The binder, an antibody Fv, covers a largely helical surface of a KTSC domain-containing protein from an uncultured Acetatifactor sp. This surface is rich in histidine, arginine and tyrosine, and extends into neighboring loops and a small nonpolar patch.

Target sequence: MQESESTQEKEDGTIRHISFYSGIIQTMGYDPQYALLEIRLVGDGKVRQYSDVPEETWYHLRESYHPDTYYRRHICGCYKEYVVLEGSA

Starting antibody: VH: EVKLDETGGGLVQPGRPMKLSCVASGFSFIYAYFNWVRQSPEKGLEWVAQIENQGDNSETYYSDSVKGRFTISRDDSKSSVYLQMNNLRVEDMGIYYCTGDLYNEEYWGQGTSVTVSS VL: DVVMTQTPLSLPVSLGDQASISCRSSQSLEDSPGVIDLRWYLQKPGQSPKVLIYKVSNRQSGVPDRFSGSGSGTDFTLKISRVEAEDLGVYFCSQELDGKYTFGGGTKLEIK

Modelled complex:
Amino acid sequence: MQESESTQEKEDGTIRHISFYSGIIQTMGYDPQYALLEIRLVGDGKVRQYSDVPEETWYHLRESYHPDTYYRRHICGCYKEYVVLEGSA
Amino acid sequence: EVKLDETGGGLVQPGRPMKLSCVASGFSFIYAYFNWVRQSPEKGLEWVAQIENQGDNSETYYSDSVKGRFTISRDDSKSSVYLQMNNLRVEDMGIYYCTGDLYNEEYWGQGTSVTVSS
Amino acid sequence: DVVMTQTPLSLPVSLGDQASISCRSSQSLEDSPGVIDLRWYLQKPGQSPKVLIYKVSNRQSGVPDRFSGSGSGTDFTLKISRVEAEDLGVYFCSQELDGKYTFGGGTKLEIK
Repeated sequence: MQESESTQEKEDGTIRHISFYSGIIQTMGYDPQYALLEIRLVGDGKVRQYSDVPEETWYHLRESYHPDTYYRRHICGCYKEYVVLEGSA
Repeated sequence: EVKLDETGGGLVQPGRPMKLSCVASGFSFIYAYFNWVRQSPEKGLEWVAQIENQGDNSETYYSDSVKGRFTISRDDSKSSVYLQMNNLRVEDMGIYYCTGDLYNEEYWGQGTSVTVSS
Repeated sequence: DVVMTQTPLSLPVSLGDQASISCRSSQSLEDSPGVIDLRWYLQKPGQSPKVLIYKVSNRQSGVPDRFSGSGSGTDFTLKISRVEAEDLGVYFCSQELDGKYTFGGGTKLEIK
């Protein structure tokens, strides 16, 4: 199983991230109200936000047997990307 | 600074083996996937092989022209990618480039020349 | 195998001109979800290719905004809004579909 979740993250109006065991994804989260996907990559101090991501794509990413390849092929460069500098929480 | 350094090229007779090496630095090697691409005046640029990052089990893929003869591999502890080329043919000659891709940033080495001649 | 055909083979320009380079594939490059992995490269004399554009229209970091990519289906275009001396060289397109990559034959951008 390439997925691990934390259910105790604090709410402050930001997208909640789950821990995700892939080679390159450290944490990720999805807001279905605004169709926003956020991904923090391993070794990258940035949170990448993707707009207009269908909820189905979020579920496909979570269920993928090859999540790094899924991200590379079907997320990166497929949706408008915004870099969000995540300050220390 | 990202750097990919290919070595191991040279002159080889048809039917003989040769092994190419590519040493990478300046980025997170273990999360990157890599390709070998060759270039010749006759055929232009040709993709040869790919190896995925360890998180995707370092799976390998080969062009039909080299399948069964060439083997791509990686050694993450040495930040190195290899191409073992067996039973070389004249049609395999060209400049061999190592390429690496991390987070949609694609990098190319300077290439190593492979000459296959009797 | 997917064949990538580039036109023109040679494109003479004056500095400051707009340039347009075409790449056509022998079949649709859309994968099952509808994603197209088409890339553009510039190879200057004596150098290896360098990536300019990935996934049709995304510029790689450090690539000037005078480069833009577009297209769909089988027809793709790279445009340079104002050619500079550093843009001269051979341009290649490439595609990836089902784990297999192929390259176009190249377009030489050169001074008239």

Numbering is sequential along each chain rather than by an antibody scheme. Antibody residues are marked heavy or light, and numbered residues without a chain label belong to the target. All structures and binding changes come from a model's predictions for each variant, not from measurement. Each trial is compared with the parent sequence, the best design up to that point.

## Trial 1: heavy Tyr31Asn

Heavy Tyr31Asn, in CDR-H1, leaves computed binding about the same. The tyrosine lies against Gly23, Ile24 and Val42, whereas the smaller asparagine reaches only Ile24. The ring's broader coverage apparently contributes little, and the parent sequence is kept.

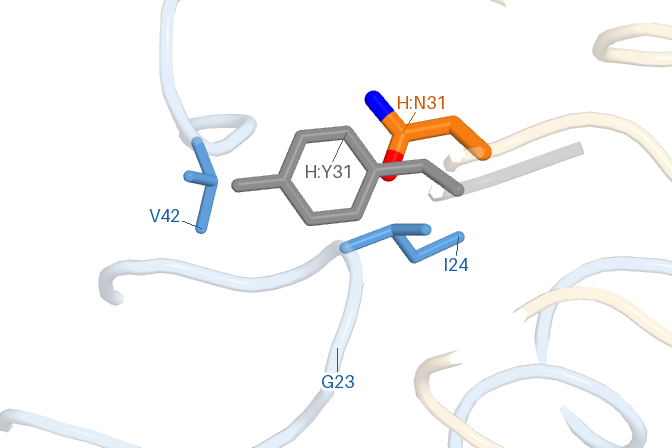
Heavy Tyr31Asn, with the old side chain in gray, the new one in orange, and target residues Gly23, Ile24 and Val42 in blue. Each close-up shows one of several predicted models, with close polar atoms joined by dashes; only those that persist from model to model count as bonds in the text.

## Trial 2: light Val35Trp

The calculation is essentially indifferent to light Val35Trp in CDR-L1. Valine rests on Cys78, and tryptophan keeps that contact while extending to Tyr79. There seems to be room for a large ring but no reward for it, so valine stays.

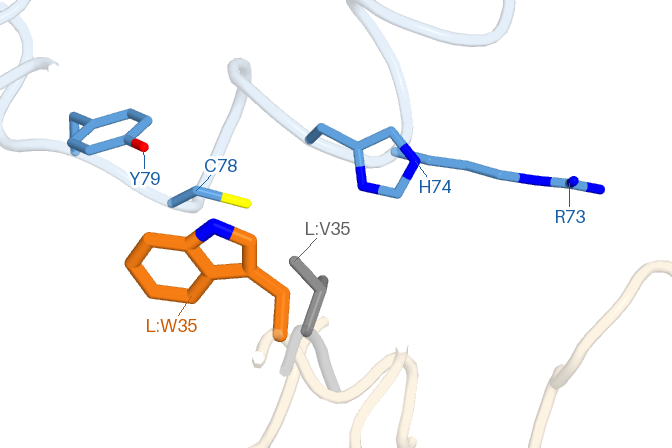
Light Val35Trp beside target Arg73, His74, Cys78 and Tyr79.

## Trial 3: light Val35Ile

Light Val35Ile has no appreciable effect on predicted binding. Isoleucine touches Cys78 as valine does, and elsewhere heavy Asn104 gains a hydrogen bond to the Cys76 backbone. That extra bond brings no evident advantage, and the substitution is set aside.

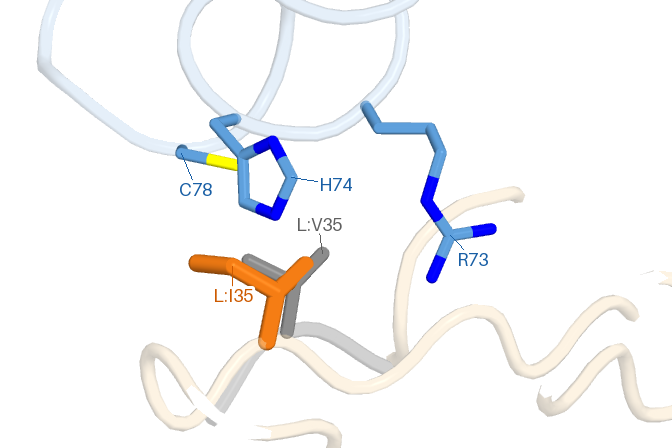
Light Val35Ile with target Arg73, His74 and Cys78.

## Trial 4: heavy Asp56Glu

With heavy Asp56Glu, in CDR-H2, computed binding goes up. Aspartate sits against His66 and Asp68 and hydrogen bonds to the side chain and backbone of Thr69. Glutamate gives up the Thr69 side chain but adds bonds to His66 and the Asp68 backbone, while heavy Glu52 gains a salt bridge to Arg72. The extra methylene probably positions the carboxylate better, although it remains near the negative charge of Asp68. This variant becomes the parent sequence.

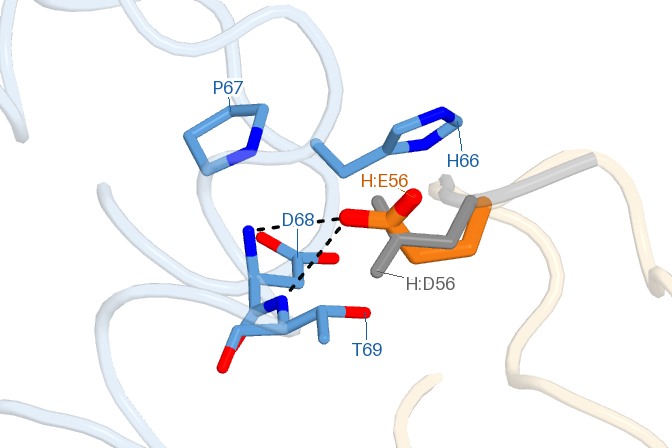
Heavy Asp56Glu alongside target His66, Pro67, Asp68 and Thr69.

## Trial 5: light Pro33Glu

Light Pro33Glu, in CDR-L1, is predicted to strengthen binding. Proline contacts only His74. Glutamate retains that contact and reaches His60 and Tyr70, lying against both and hydrogen bonding to each. The gain plausibly comes from engaging polar groups that proline cannot, and the substitution is carried forward.

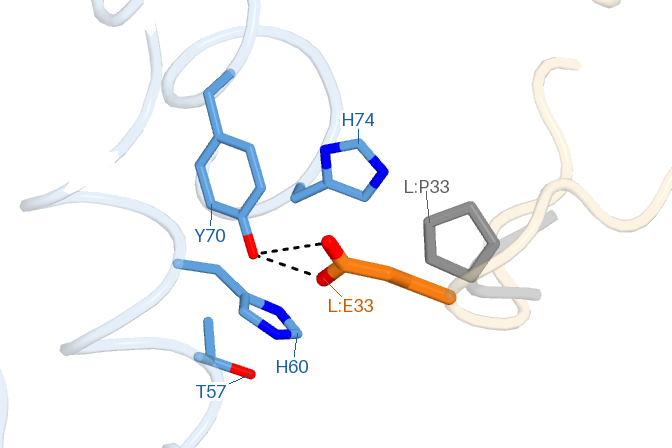
Light Pro33Glu among target Thr57, His60, Tyr70 and His74.

## Trial 6: heavy Ile30Thr

Computed binding holds steady with heavy Ile30Thr in CDR-H1. Neither side chain makes a lasting contact with the target, which likely explains why added polarity matters little here. Isoleucine is retained.

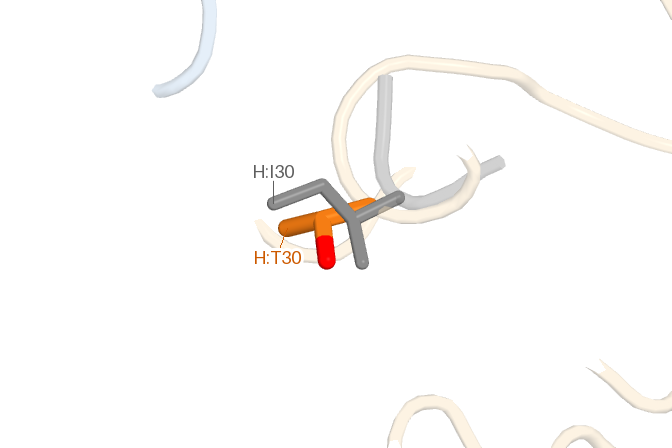
Heavy Ile30Thr, with no target residue near enough to be drawn.

## Trial 7: light Asp31Leu

Light Asp31Leu, in CDR-L1, is strongly disfavored by the calculation. Aspartate lies against Arg73 and hydrogen bonds to His74, while leucine finds no stable partner. Nearby light Glu33 also loses its packing against Tyr70 and His74. The aspartate, which is kept, appears both to suit this basic patch and to help seat the surrounding loop.

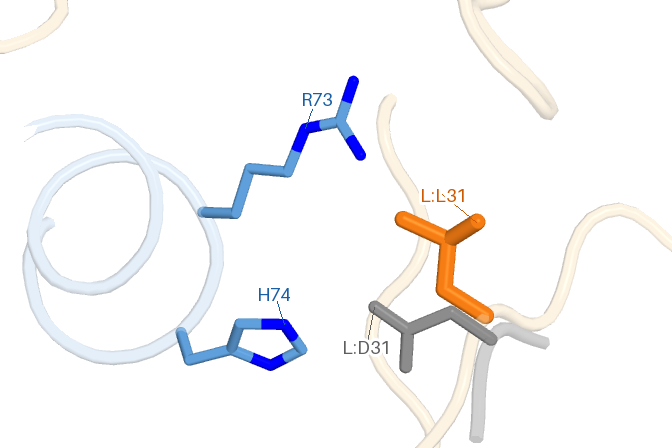
Light Asp31Leu near target Arg73 and His74.

## Trial 8: light Glu33Asp

Computed binding goes down with light Glu33Asp. Glutamate hydrogen bonds to His60 and Tyr70, but the shorter aspartate touches and bonds only to His74. Heavy Asn53 also loses a hydrogen bond to Arg72. Since the charge is unchanged, reach seems to be what matters, and glutamate stays.

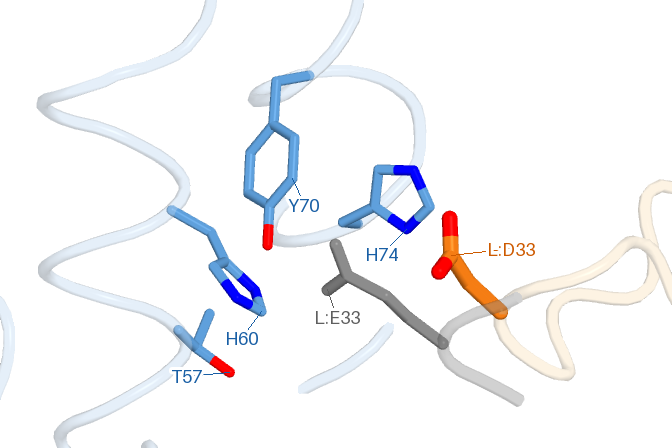
Light Glu33Asp with target Thr57, His60, Tyr70 and His74.

## Trial 9: heavy Tyr31Gln

Heavy Tyr31Gln is favored by the calculation and enters the parent sequence. In this background tyrosine rests on Ile24 and Val42. Glutamine keeps the Ile24 contact and hydrogen bonds to the Val42 backbone. The shorter asparagine of trial 1 lacks this bond, though that alone does not establish it as the cause of the gain.

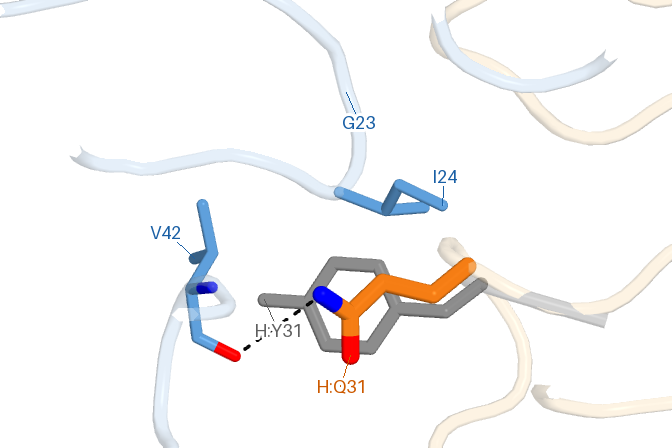
Heavy Tyr31Gln beside target Gly23, Ile24 and Val42.

## Trial 10: heavy Gln31Val

Heavy Gln31Val leaves predicted binding roughly unchanged. Valine still touches Ile24 but cannot make glutamine's bond to the Val42 backbone. That bond therefore looks dispensable, and the contacts do not fully explain the preferences at this position. Glutamine is retained.

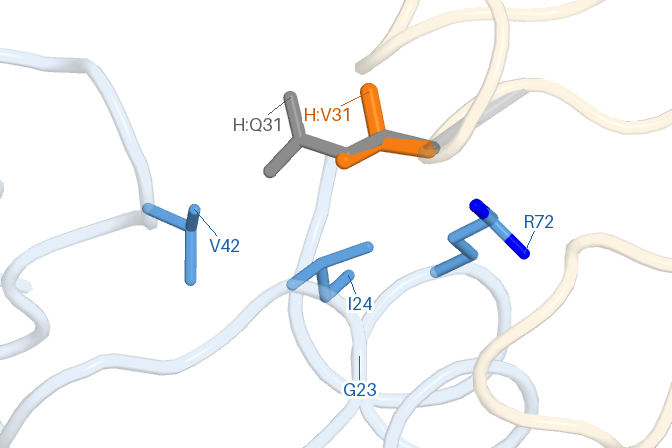
Heavy Gln31Val with target Gly23, Ile24, Val42 and Arg72.

## Trial 11: light Asp37Lys

Light Asp37Lys, in CDR-L1, is predicted to weaken binding greatly. The aspartate's salt bridge with Arg73 gives way to simple contact, and light Asp31 loses its own packing and salt bridge with that arginine. A new bond from heavy Gln31 to the Gly23 backbone does not compensate. A positive charge probably disrupts the acidic cluster around Arg73, and the substitution is dropped.

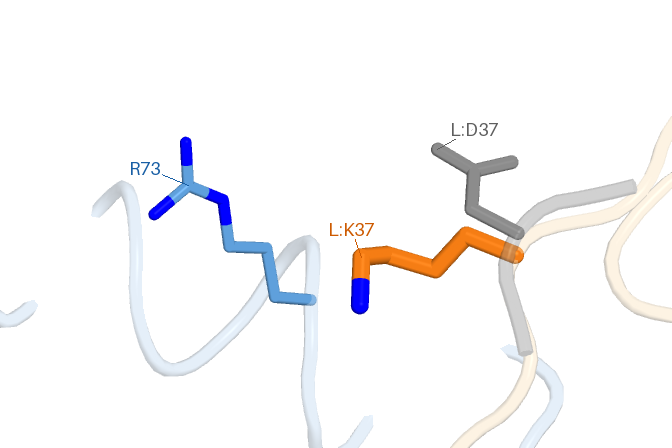
Light Asp37Lys next to target Arg73.

## Trial 12: heavy Tyr103Leu

Computed binding goes up with heavy Tyr103Leu in CDR-H3. Tyrosine lies against Ile24 and Leu41, whereas leucine settles against Ile24 and Tyr71. Heavy Gln31 also gains a hydrogen bond to the Gly23 backbone. A branched aliphatic side chain may fit this nonpolar patch better than a flat ring, and leucine is carried forward.

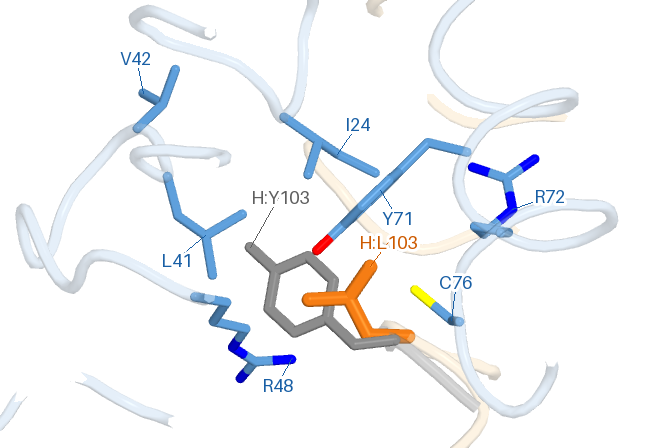
Heavy Tyr103Leu among target Ile24, Leu41, Val42, Arg48, Tyr71, Arg72 and Cys76.

## Trial 13: light Val35Met

Light Val35Met is neither favored nor disfavored by the calculation, so valine stays. Valine now touches His74 and Cys78, and methionine shifts to Arg73 and His74. Light Asp31 loses its packing against Arg73, and light Asp37 loses its salt bridge. Tolerance of these losses suggests that trial 11 reflects more than the removal of that one bridge.

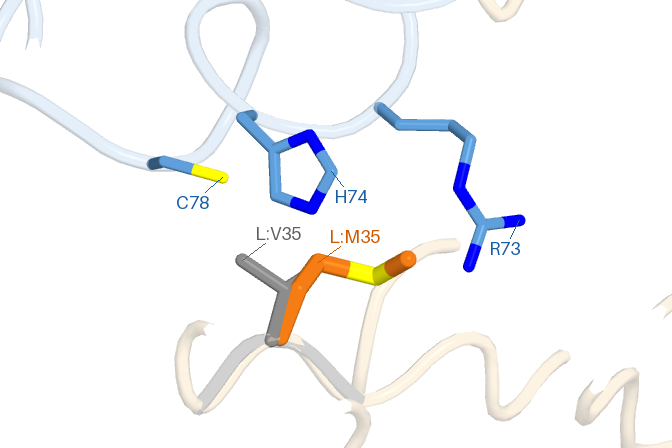
Light Val35Met alongside target Arg73, His74 and Cys78.

## Trial 14: heavy Leu103Ala

With heavy Leu103Ala, computed binding goes down sharply. Alanine loses the contacts with Ile24 and Tyr71 and only grazes Leu41. Heavy Gln31 loses its bond to Gly23, while light Asn58 gains packing against Gly77. A methyl group is likely too small to fill the nonpolar patch, and leucine is kept.

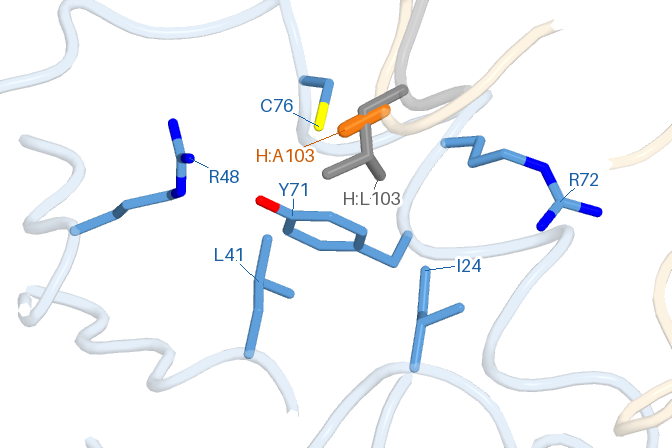
Heavy Leu103Ala with target Ile24, Leu41, Arg48, Tyr71, Arg72 and Cys76.

## Trial 15: heavy Glu56Leu

The calculation strongly disfavors heavy Glu56Leu. Leucine still lies against His66 and Asp68 but forfeits the hydrogen bonds to His66 and the backbone of Asp68 and Thr69. Heavy Asn53 also loses its bond to Arg72. These bonds seem to outweigh any relief from removing a negative charge near Asp68, so glutamate remains.

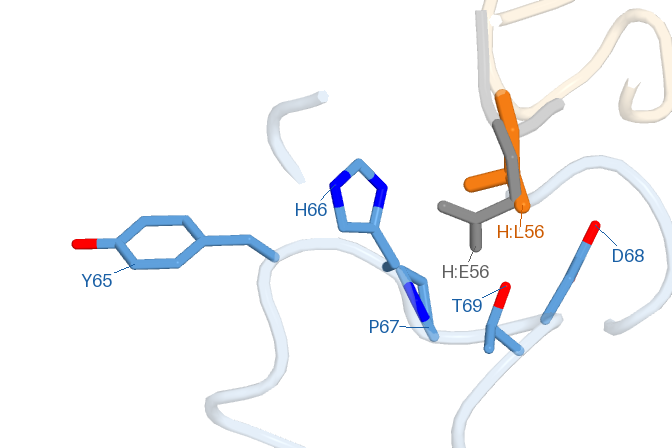
Heavy Glu56Leu near target Tyr65, His66, Pro67, Asp68 and Thr69.

## Trial 16: heavy Glu56Phe

Heavy Glu56Phe is predicted to weaken binding by a wide margin. The ring rests on Tyr65 and His66 and makes none of glutamate's hydrogen bonds, and the link from heavy Asn53 to Arg72 is again lost. Aromatic packing appears to be no substitute for a hydrogen bond acceptor here, and the parent sequence stands.

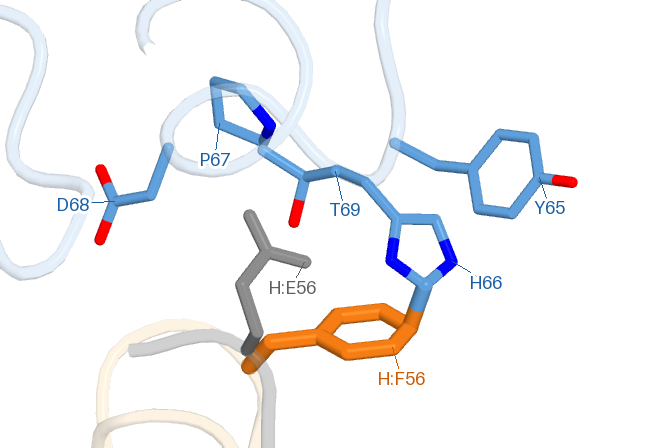
Heavy Glu56Phe beside target Tyr65, His66, Pro67, Asp68 and Thr69.

## Trial 17: heavy Asn53Leu

Computed binding goes down with heavy Asn53Leu in CDR-H2. Asparagine hydrogen bonds to both Asp68 and Arg72, whereas leucine merely rests on Asp68, and heavy Gln31 loses its bond to Gly23. An amide that both donates and accepts probably suits these oppositely charged partners, and asparagine is retained.

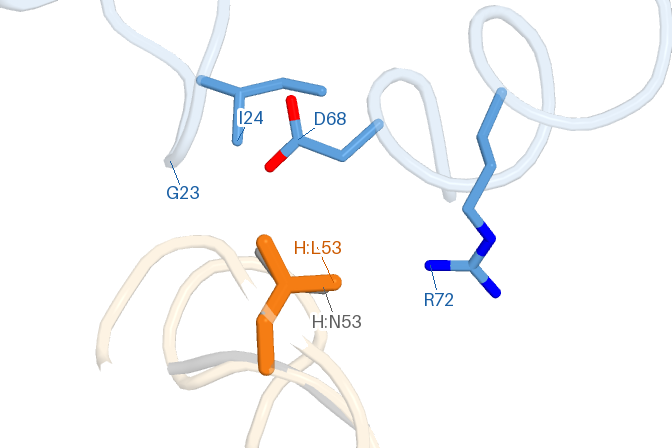
Heavy Asn53Leu with target Gly23, Ile24, Asp68 and Arg72.

## The resulting design

The best design is that of trial 12, which carries heavy Tyr31Gln/Asp56Glu/Tyr103Leu and light Pro33Glu. Its computed binding is far above that of the starting antibody, and its interface is predicted with confidence.

Final antibody: VH: EVKLDETGGGLVQPGRPMKLSCVASGFSFIQAYFNWVRQSPEKGLEWVAQIENQGENSETYYSDSVKGRFTISRDDSKSSVYLQMNNLRVEDMGIYYCTGDLLNEEYWGQGTSVTVSS VL: DVVMTQTPLSLPVSLGDQASISCRSSQSLEDSEGVIDLRWYLQKPGQSPKVLIYKVSNRQSGVPDRFSGSGSGTDFTLKISRVEAEDLGVYFCSQELDGKYTFGGGTKLEIK

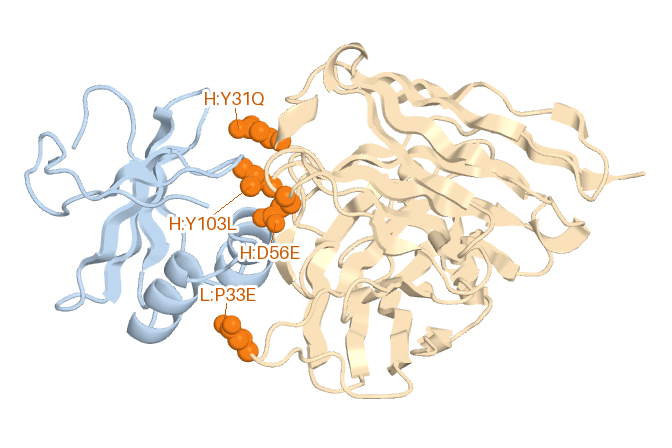
The whole final complex, with the target in pale blue, the antibody in pale orange and the side chains that differ from the start as orange spheres.

## What the target wants from a binder

On the light chain, the predictions favor acidic side chains facing the target's arginine and histidines. Light Asp31, light Asp37 and light Glu96 form salt bridges with Arg73, and light Glu33 has the length to reach His60 and Tyr70. Light Lys55 and light Asn58 hydrogen bond to the target backbone, though they, like light Glu96, are untested.

On the heavy chain, the predictions favor a long hydrogen bond acceptor, heavy Glu56, for His66 and the backbone of Asp68 and Thr69, and an amide, heavy Asn53, between Asp68 and Arg72. The untested heavy Tyr33 and heavy Glu52 also engage Arg72. Nonpolar packing is rewarded at heavy position 103, where leucine against Ile24 and Tyr71 outperforms both tyrosine and alanine. At heavy position 31, glutamine is preferred to tyrosine, and valine does about as well as glutamine.

The calculation disfavors hydrophobic replacements at light 31, heavy 53 and heavy 56, a positive charge at light 37, and shortening light Glu33 or heavy Leu103. Light 35 and heavy 30 tolerate the substitutions tried but offer no predicted gain.